# Mutations at the interface of an antibody Fv with a carrier domain-containing protein

Target, a carrier domain-containing protein from Actinomycetes: MARQILGEISGRAADSIIASTRLSDLGLDSLGRLTLAVLLEERTGRPIPDHELLSVQTVDDLERLLTSSERSA

Starting Fv: VH: QITLKESGPTLVKPTQTLTLTCTFSGFSLDTLGRAISWIRQPPGKALEWLASINSNDNTVNNPSLKSRLTVTKDTSKNQVVLTMTNMDPVDTATYYCARASSFNGKYQAFEVWGQGTLVTVSS VL: DIQMTQSPSSLSTSVGDRVTITCRASQGISKFLAWYQQKPGKAPKLLIYAAKYLESGVASRFSGSGSGTDFTFTISSLQPEDVATYFCQQNRKLPFTFGQGTKLEIK

Backbone model:
């Protein structure tokens, strides 16, 4: 789910996006991260805290954030 | 500091081709996640998005004008060029270029705008 | 194309008053909405992105809210320098489209 969204907004094939891929290498600045947050909320039905998303650096960080959010719910 | 400036003719006759240049500074269009967009505003009317070009030369055009618009870039000069064919008096507007956040040509908001240039189409 | 309809088309009020402007999308756009300020003879200025996030350097009296089709822009206490036209823009789908604008004046 996360890598498919990242593929959609970056224009890269989802299978070229790996855990160590940096969000900055996908062209995501602060507004890009807010766009990502809106897309994630749209797909999950749950808001992602923007300060947590802005601190994410890699795809692995993002996937851990999303998994952590699901478990604490 | 990020700046953009539109340049080109201010008066064009019907059927002629308009060429506008956006000269920008303070950022590189070779950086992913950026685009230059063209937006126009007819006097007293709403803004209309025309076209965008991003770092990998991917272009997106407003489909209502698609066949009339060409957008190209010259990264050595920090310029983006809009070409619009078969101009008509209804195309009279202030033309802006703007830097946009771009995600494969999608989800653009226009962060920094040029001052605009009024283009009048008249006989 | 997604049509953006603003209300009101013009508004005249006093310094210090709360100003509310609404924007409606013809189909759901999630939170993919931006707000701009345009002063006469000037280029637009981006104020709010993703329905509610202020751009850097934008005064805290400006705010936005909404999701889906109905969005609200608010100035908590109108200042003389806020005289401008305000408009929304959806960035969910191509072509990107703008509201017709709300002209704000001080009484």

The site comprised helical surfaces around target Ile9 and Leu31 to Leu39, a loop spanning Gly27 to Asp29, and the acidic Glu41, Glu42 and Asp50. Binder residues are marked HC (heavy chain) or LC (light chain) and numbered sequentially along each chain; unmarked residues belong to the target. All structures and changes in binding were computed, not measured.

## 1. HC p.Arg34His and HC p.Tyr107Asp

HC Arg34 in CDR-H1 formed a salt bridge with Asp29, while HC Tyr107 in CDR-H3 hydrogen-bonded to Glu8 and contacted Ile9, Thr35 and Leu39. This mutant showed essentially no change in predicted affinity, and the starting Fv remained the working design. HC His34 only grazed Asp29, and HC Asp107 lay against Ser30. The Fv adopted a different pose, so the original contacts were not necessarily dispensable.

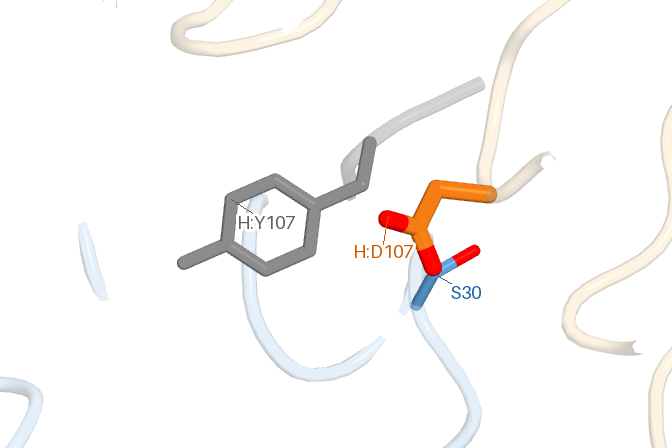
HC p.Tyr107Asp near target Ser30 (blue), with the old binder superposed on the new pose, the old side chain gray and the new one orange. These views use one predicted model apiece and draw its polar contacts as dashes; the text goes by what most predictions agree on, which may be fewer bonds.

## 2. HC p.Phe103Met and LC p.Phe32Tyr

HC Phe103 in CDR-H3 rested on Ile9, Leu28, Gly32 and Thr35, and LC Phe32 in CDR-L1 on Thr35, Val38 and Leu39. The pair was predicted to hurt binding severely. No reliable pose emerged. A flexible methionine or an added hydroxyl may have suited these largely nonpolar patches poorly.

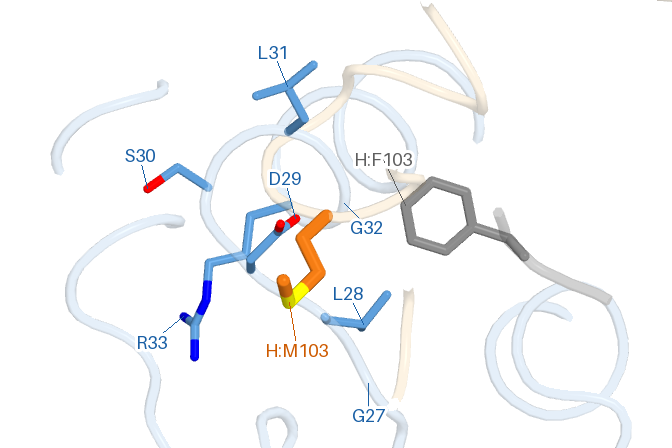
HC p.Phe103Met, superposed on the earlier pose, beside target Gly27 to Arg33.

## 3. HC p.Asn104Leu and LC p.Phe32Gly

HC Asn104 in CDR-H3 shared a backbone hydrogen bond with Ile9 and touched Gly11; LC Phe32 covered Thr35, Val38 and Leu39. Relative to the working design, the mutations reduced predicted binding. The mutant could not be placed confidently, although glycine would presumably have left the latter patch uncovered.

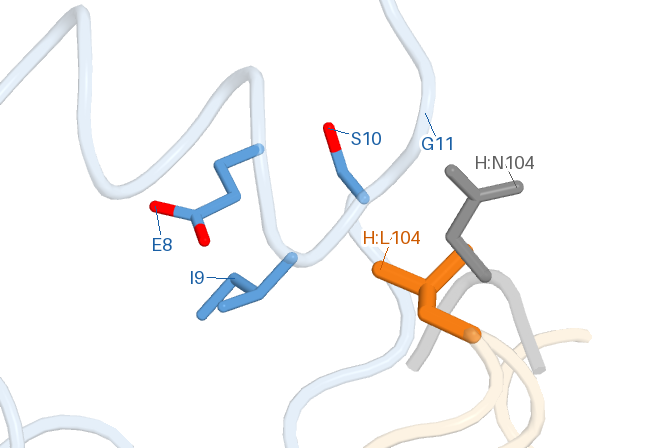
HC p.Asn104Leu, superposed on the earlier pose, beside target Glu8 to Gly11.

## 4. HC p.Leu32Asp and HC p.Arg34Glu

In CDR-H1, HC Leu32 lay against Gly27 and HC Arg34 paired with Asp29. The mutations made for a far worse predicted binder. The pose was uncertain, but two carboxylates near Asp29 plausibly replaced attraction with repulsion.

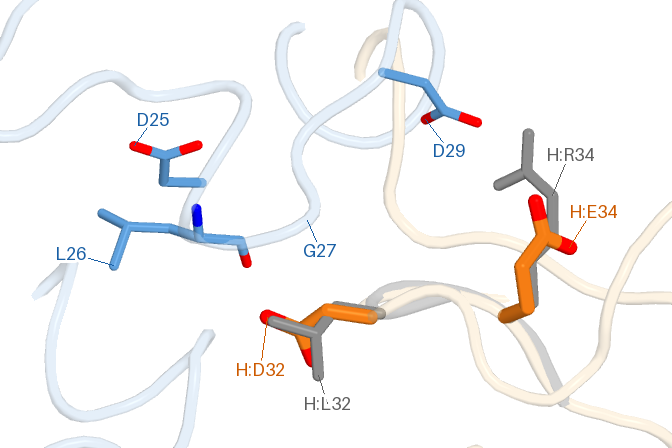
HC p.Leu32Asp and HC p.Arg34Glu, superposed on the earlier pose, near target Asp25, Gly27 and Asp29.

## 5. LC p.Tyr53Leu

LC Tyr53 in CDR-L2 contacted Leu34 and Asp50. Its replacement gave a loss in predicted affinity. No dependable pose was obtained; leucine may have lacked the reach to span both residues.

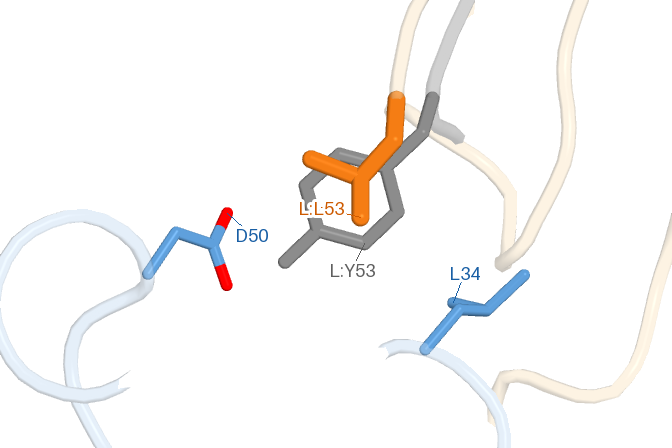
LC p.Tyr53Leu with target Leu34 and Asp50.

## 6. HC p.Leu32Tyr and LC p.Ser30Asn

HC Leu32 touched Gly27, whereas LC Ser30 in CDR-L1 only brushed Val38 and Glu42. Together, the larger side chains were predicted to hurt binding. Without a trustworthy pose, the contacts offered no explanation.

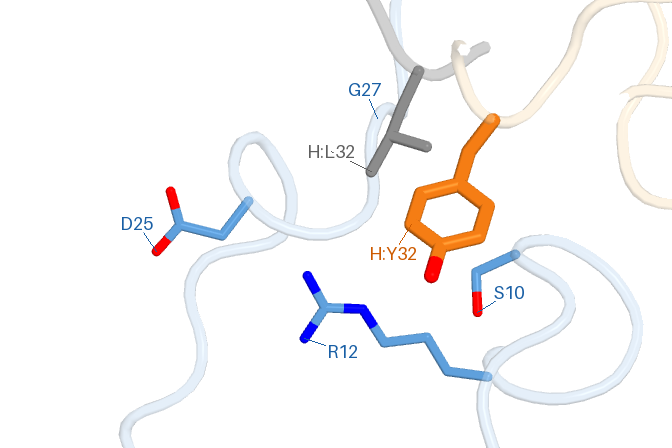
HC p.Leu32Tyr with target Ser10, Arg12, Asp25 and Gly27.

## 7. HC p.Arg34His

HC Arg34, the partner of Asp29, was here replaced alone. The computed effect was to reduce binding. The pose was unresolved, but histidine, shorter and mostly neutral, probably could not sustain the salt bridge. The altered pose of mutant 1 may have masked this cost.

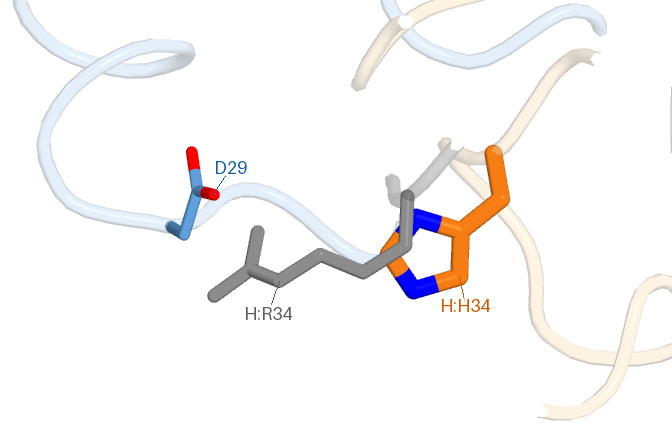
HC p.Arg34His with target Asp29.

## 8. HC p.Gly33Asn and HC p.Phe103Leu

HC Gly33 in CDR-H1 scarcely reached Gly27, and HC Phe103 contacted Ile9, Leu28, Gly32 and Thr35. The pair made for a better predicted binder, which became the working design. HC Asn33 hydrogen-bonded to the Leu26 backbone and rested on Gly27, while HC Leu103 retained only Ile9 and Thr35. LC Ser30 settled against Glu42, and HC Tyr107 lost Glu8 and Ile9. The new hydrogen bond may have outweighed the reduced packing, although this mutant did not separate the two mutations.

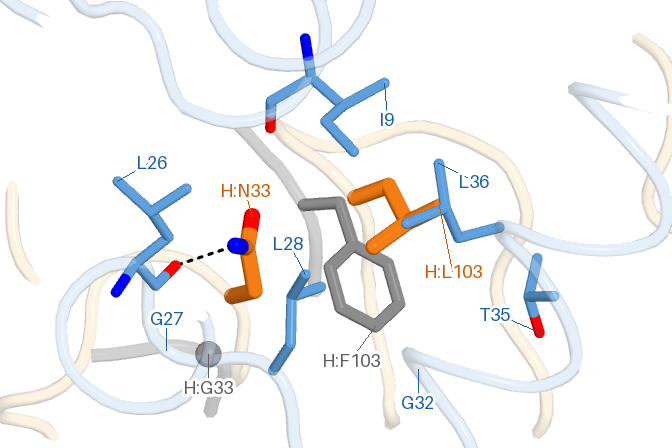
HC p.Phe103Leu and HC p.Gly33Asn with target Ile9, Leu26, Gly27, Leu28 and Thr35.

## 9. HC p.Ser101Phe and LC p.Tyr49Pro

HC Ser101 in CDR-H3 touched Leu31, and the framework residue LC Tyr49 touched Leu31 and Leu34. The mutant showed a gain in predicted affinity, and both mutations were carried forward. HC Phe101 covered Leu31, Gly32 and Thr35, while LC Pro49 kept only Leu31. The contact of HC Leu32 with Gly27 and the salt bridge of HC Arg34 were also regained. The new ring plausibly used the space over Gly32, which has no side chain, but neither mutation was tested alone.

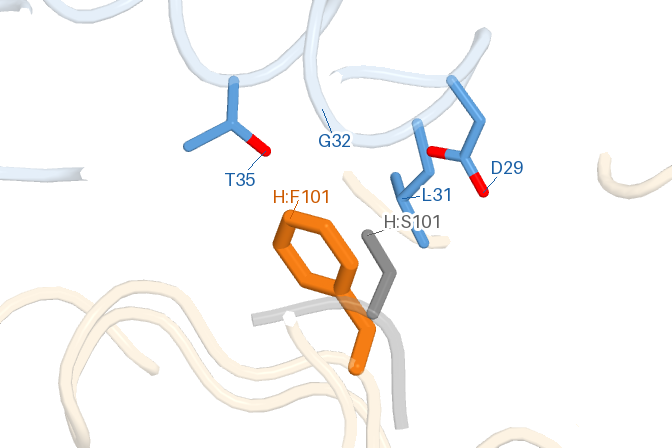
HC p.Ser101Phe with target Asp29, Leu31, Gly32 and Thr35.

## 10. HC p.Leu103Thr and LC p.Arg92Val

HC Leu103 contacted Ile9 and Thr35, and LC Arg92 in CDR-L3 formed a salt bridge with Glu42. These mutations were predicted to impair binding greatly. No reliable pose emerged; reduced hydrophobic bulk and the missing positive charge could each have contributed.

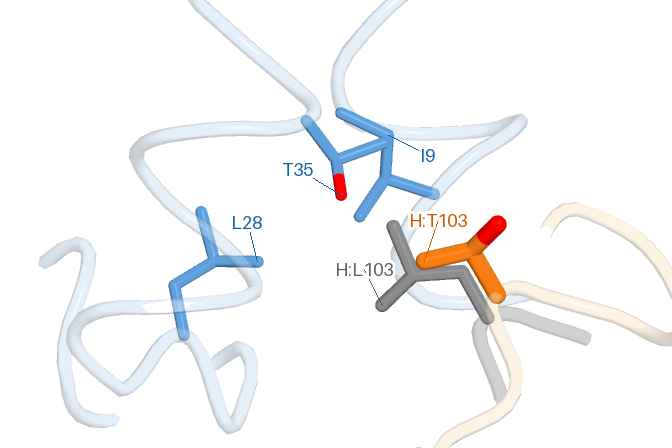
HC p.Leu103Thr with target Ile9, Leu28 and Thr35.

## 11. HC p.Tyr107Gln

HC Tyr107 lay against Thr35 and Leu39 in the working design. Its replacement sharply reduced predicted binding. HC Gln107 made no persistent target contact, and HC Asn104 lost its packing against Ile9. A flexible amide apparently could not substitute for the broad ring in this pose; aspartate had been tolerated only in a differently posed double mutant.

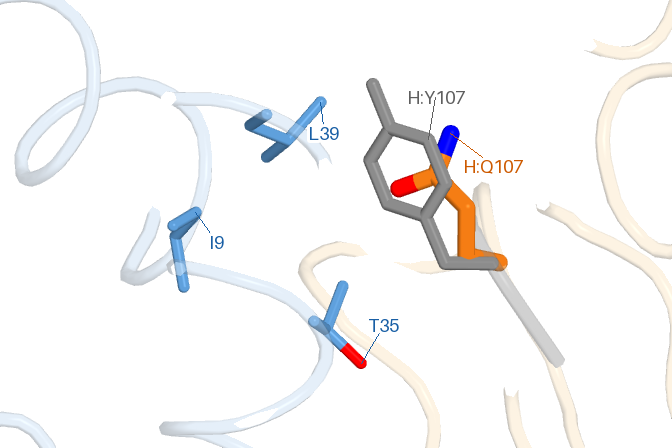
HC p.Tyr107Gln with target Ile9, Thr35 and Leu39.

## 12. LC p.Lys31His and LC p.Phe32Trp

In CDR-L1, LC Lys31 touched Val38 and formed a salt bridge with Glu41, while LC Phe32 covered Val38 and Leu39. The result was a far worse predicted binder. LC His31 hydrogen-bonded to Glu41, and LC Trp32 reached additionally to Thr35 and Glu42, hydrogen-bonding to the latter. Across the interface, HC Leu32 left Gly27, and HC Asn33 switched its hydrogen bond from the Gly27 backbone to that of Ile9. The lost salt bridge and displaced CDR-H1 may have outweighed the added contacts.

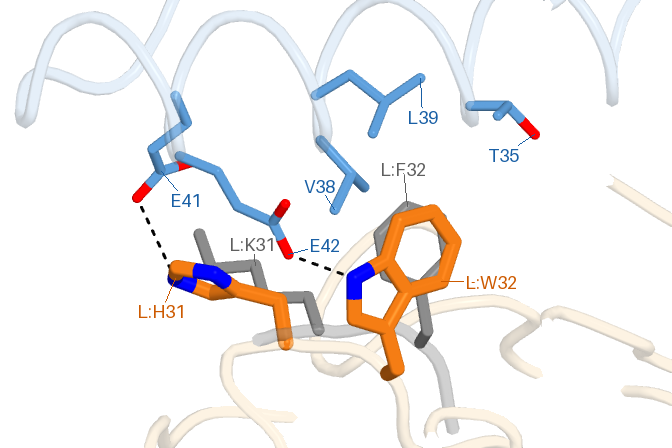
LC p.Phe32Trp and LC p.Lys31His with target Thr35, Val38, Leu39, Glu41 and Glu42.

## 13. HC p.Leu103Phe

HC Leu103, touching Ile9 and Thr35, was returned to phenylalanine. This gave a gain in predicted affinity and a new working design. The ring recovered Leu28 and Gly32, probably filling the hydrophobic patch more completely. Elsewhere, HC Glu111 met Leu31 and LC Ser30 hydrogen-bonded to Glu42, while HC Asn104 lost contacts with Glu8 and Ile9, and HC Tyr107 left Thr35. By inference, the gain in mutant 8 had come from HC Asn33, although the backgrounds differed.

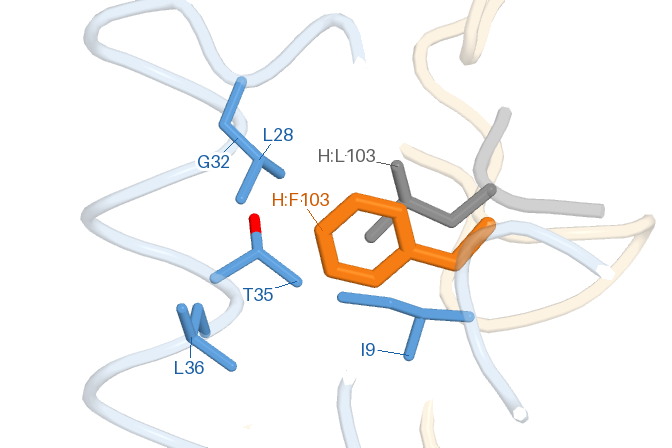
HC p.Leu103Phe with target Ile9, Leu28, Gly32, Thr35 and Leu36.

## 14. HC p.Arg34Asn and LC p.Arg92Lys

HC Arg34 and LC Arg92 formed salt bridges with Asp29 and Glu42, respectively. Replacing both was predicted to hurt binding severely. LC Lys92 kept its bridge, but HC Asn34 had no stable target partner, and contacts of HC Leu32 with Gly27 and HC Phe101 with Thr35 disappeared. Loss of the Asp29 pairing seemed the likelier cause, though a cost from lysine was not excluded.

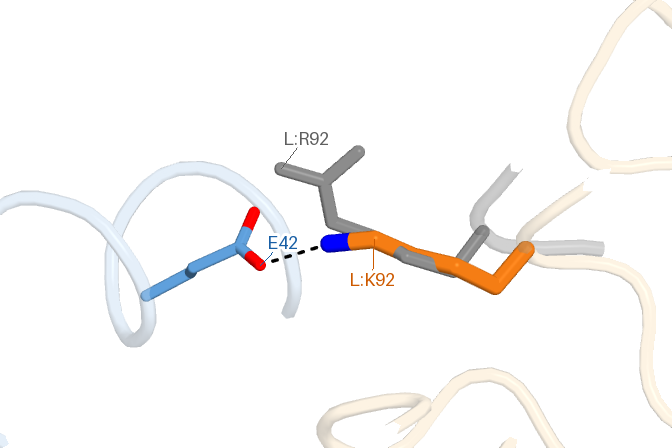
LC p.Arg92Lys with target Glu42.

## 15. HC p.Arg34Tyr and LC p.Phe32Ser

HC Arg34 paired with Asp29, and LC Phe32 rested on Val38 and Leu39. Relative to the working design, predicted binding fell steeply. The complex could not be modelled confidently, but the mutations presumably removed both a charged and a hydrophobic anchor.

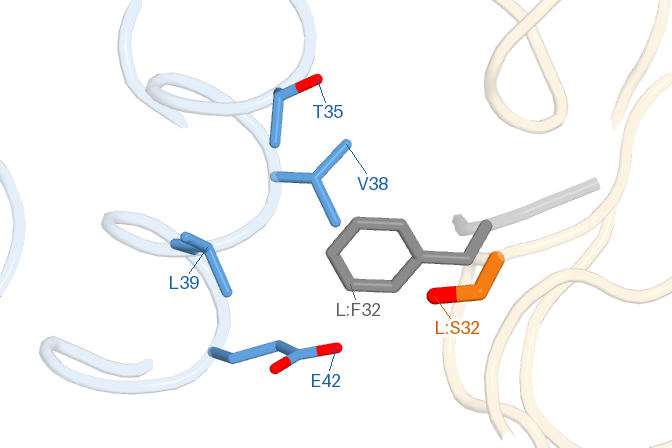
LC p.Phe32Ser with target Thr35, Val38, Leu39 and Glu42.

## 16. LC p.Phe32Val

LC Phe32, lying over Val38 and Leu39, was changed alone. Valine made for a far worse predicted binder. Although the pose was uncertain, this suggested that hydrophobicity was insufficient without the reach and flat face of the ring.

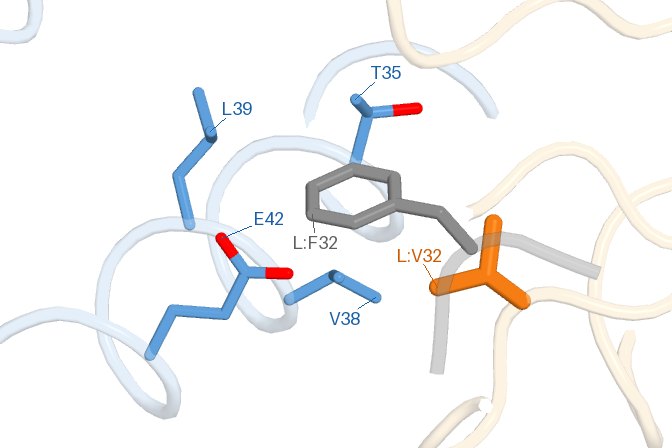
LC p.Phe32Val with target Thr35, Val38, Leu39 and Glu42.

## 17. HC p.Arg34Tyr and LC p.Ser30Tyr

HC Arg34 bridged to Asp29, and LC Ser30 hydrogen-bonded to Glu42. The mutant showed a loss in predicted affinity. HC Tyr34 hydrogen-bonded to Asp29, while LC Tyr30 lay across Val38, Glu41 and Glu42 and hydrogen-bonded to Glu41. Neighbouring LC residues lost some packing, and the acidic HC Glu111 approached Asp29. A neutral hydrogen bond probably compensated poorly for the missing positive charge, though the mutations were not separated.

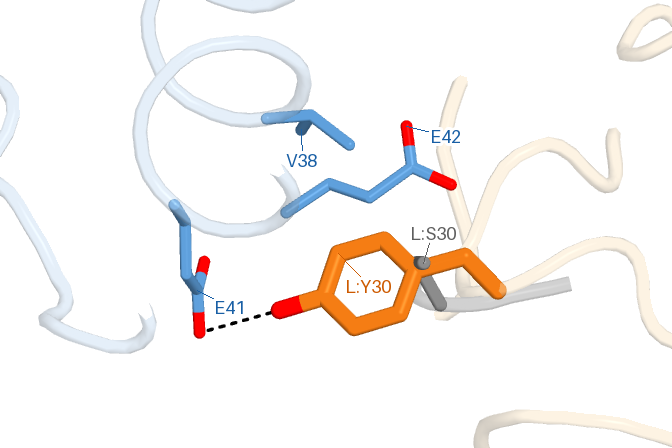
LC p.Ser30Tyr with target Val38, Glu41 and Glu42.

## Final design and preferences of the target

Mutant 13 ranked best overall: VH: QITLKESGPTLVKPTQTLTLTCTFSGFSLDTLNRAISWIRQPPGKALEWLASINSNDNTVNNPSLKSRLTVTKDTSKNQVVLTMTNMDPVDTATYYCARAFSFNGKYQAFEVWGQGTLVTVSS VL: DIQMTQSPSSLSTSVGDRVTITCRASQGISKFLAWYQQKPGKAPKLLIPAAKYLESGVASRFSGSGSGTDFTFTISSLQPEDVATYFCQQNRKLPFTFGQGTKLEIK

It differed from the start by HC p.Gly33Asn, HC p.Ser101Phe and LC p.Tyr49Pro. It was predicted to bind far better, and its interface was modelled with moderate confidence.

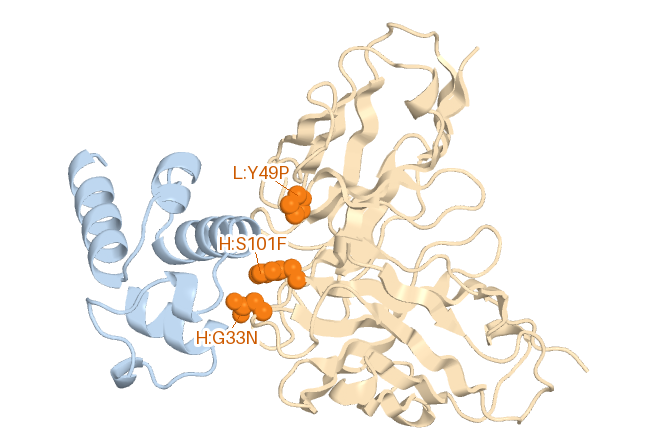
The final complex, with the target pale blue, the binder pale orange and side chains that differ from the start as orange spheres.

The predictions favored an aromatic core: HC Phe103 against Ile9 and Leu28, HC Tyr107 on Leu39, LC Phe32 on Val38 and Leu39, and LC Tyr53 on Leu34 and Asp50. HC Phe101 over Leu31, Gly32 and Thr35 was favored in combination with LC Pro49. Around this core, the best model had a hydrogen-bonding amide at HC position 33 facing the Leu26 and Gly27 backbone, and positive charges at HC Arg34, LC Lys31 and LC Arg92 facing Asp29, Glu41 and Glu42, respectively. Of these charges, only HC Arg34 was tested alone.

The predictions generally disfavored replacing the core rings with smaller or polar side chains, removing the positive charges, or placing acids near Asp29. Bulkier residues in CDR-L1, tested only in double mutants, could add contacts without improving predicted binding.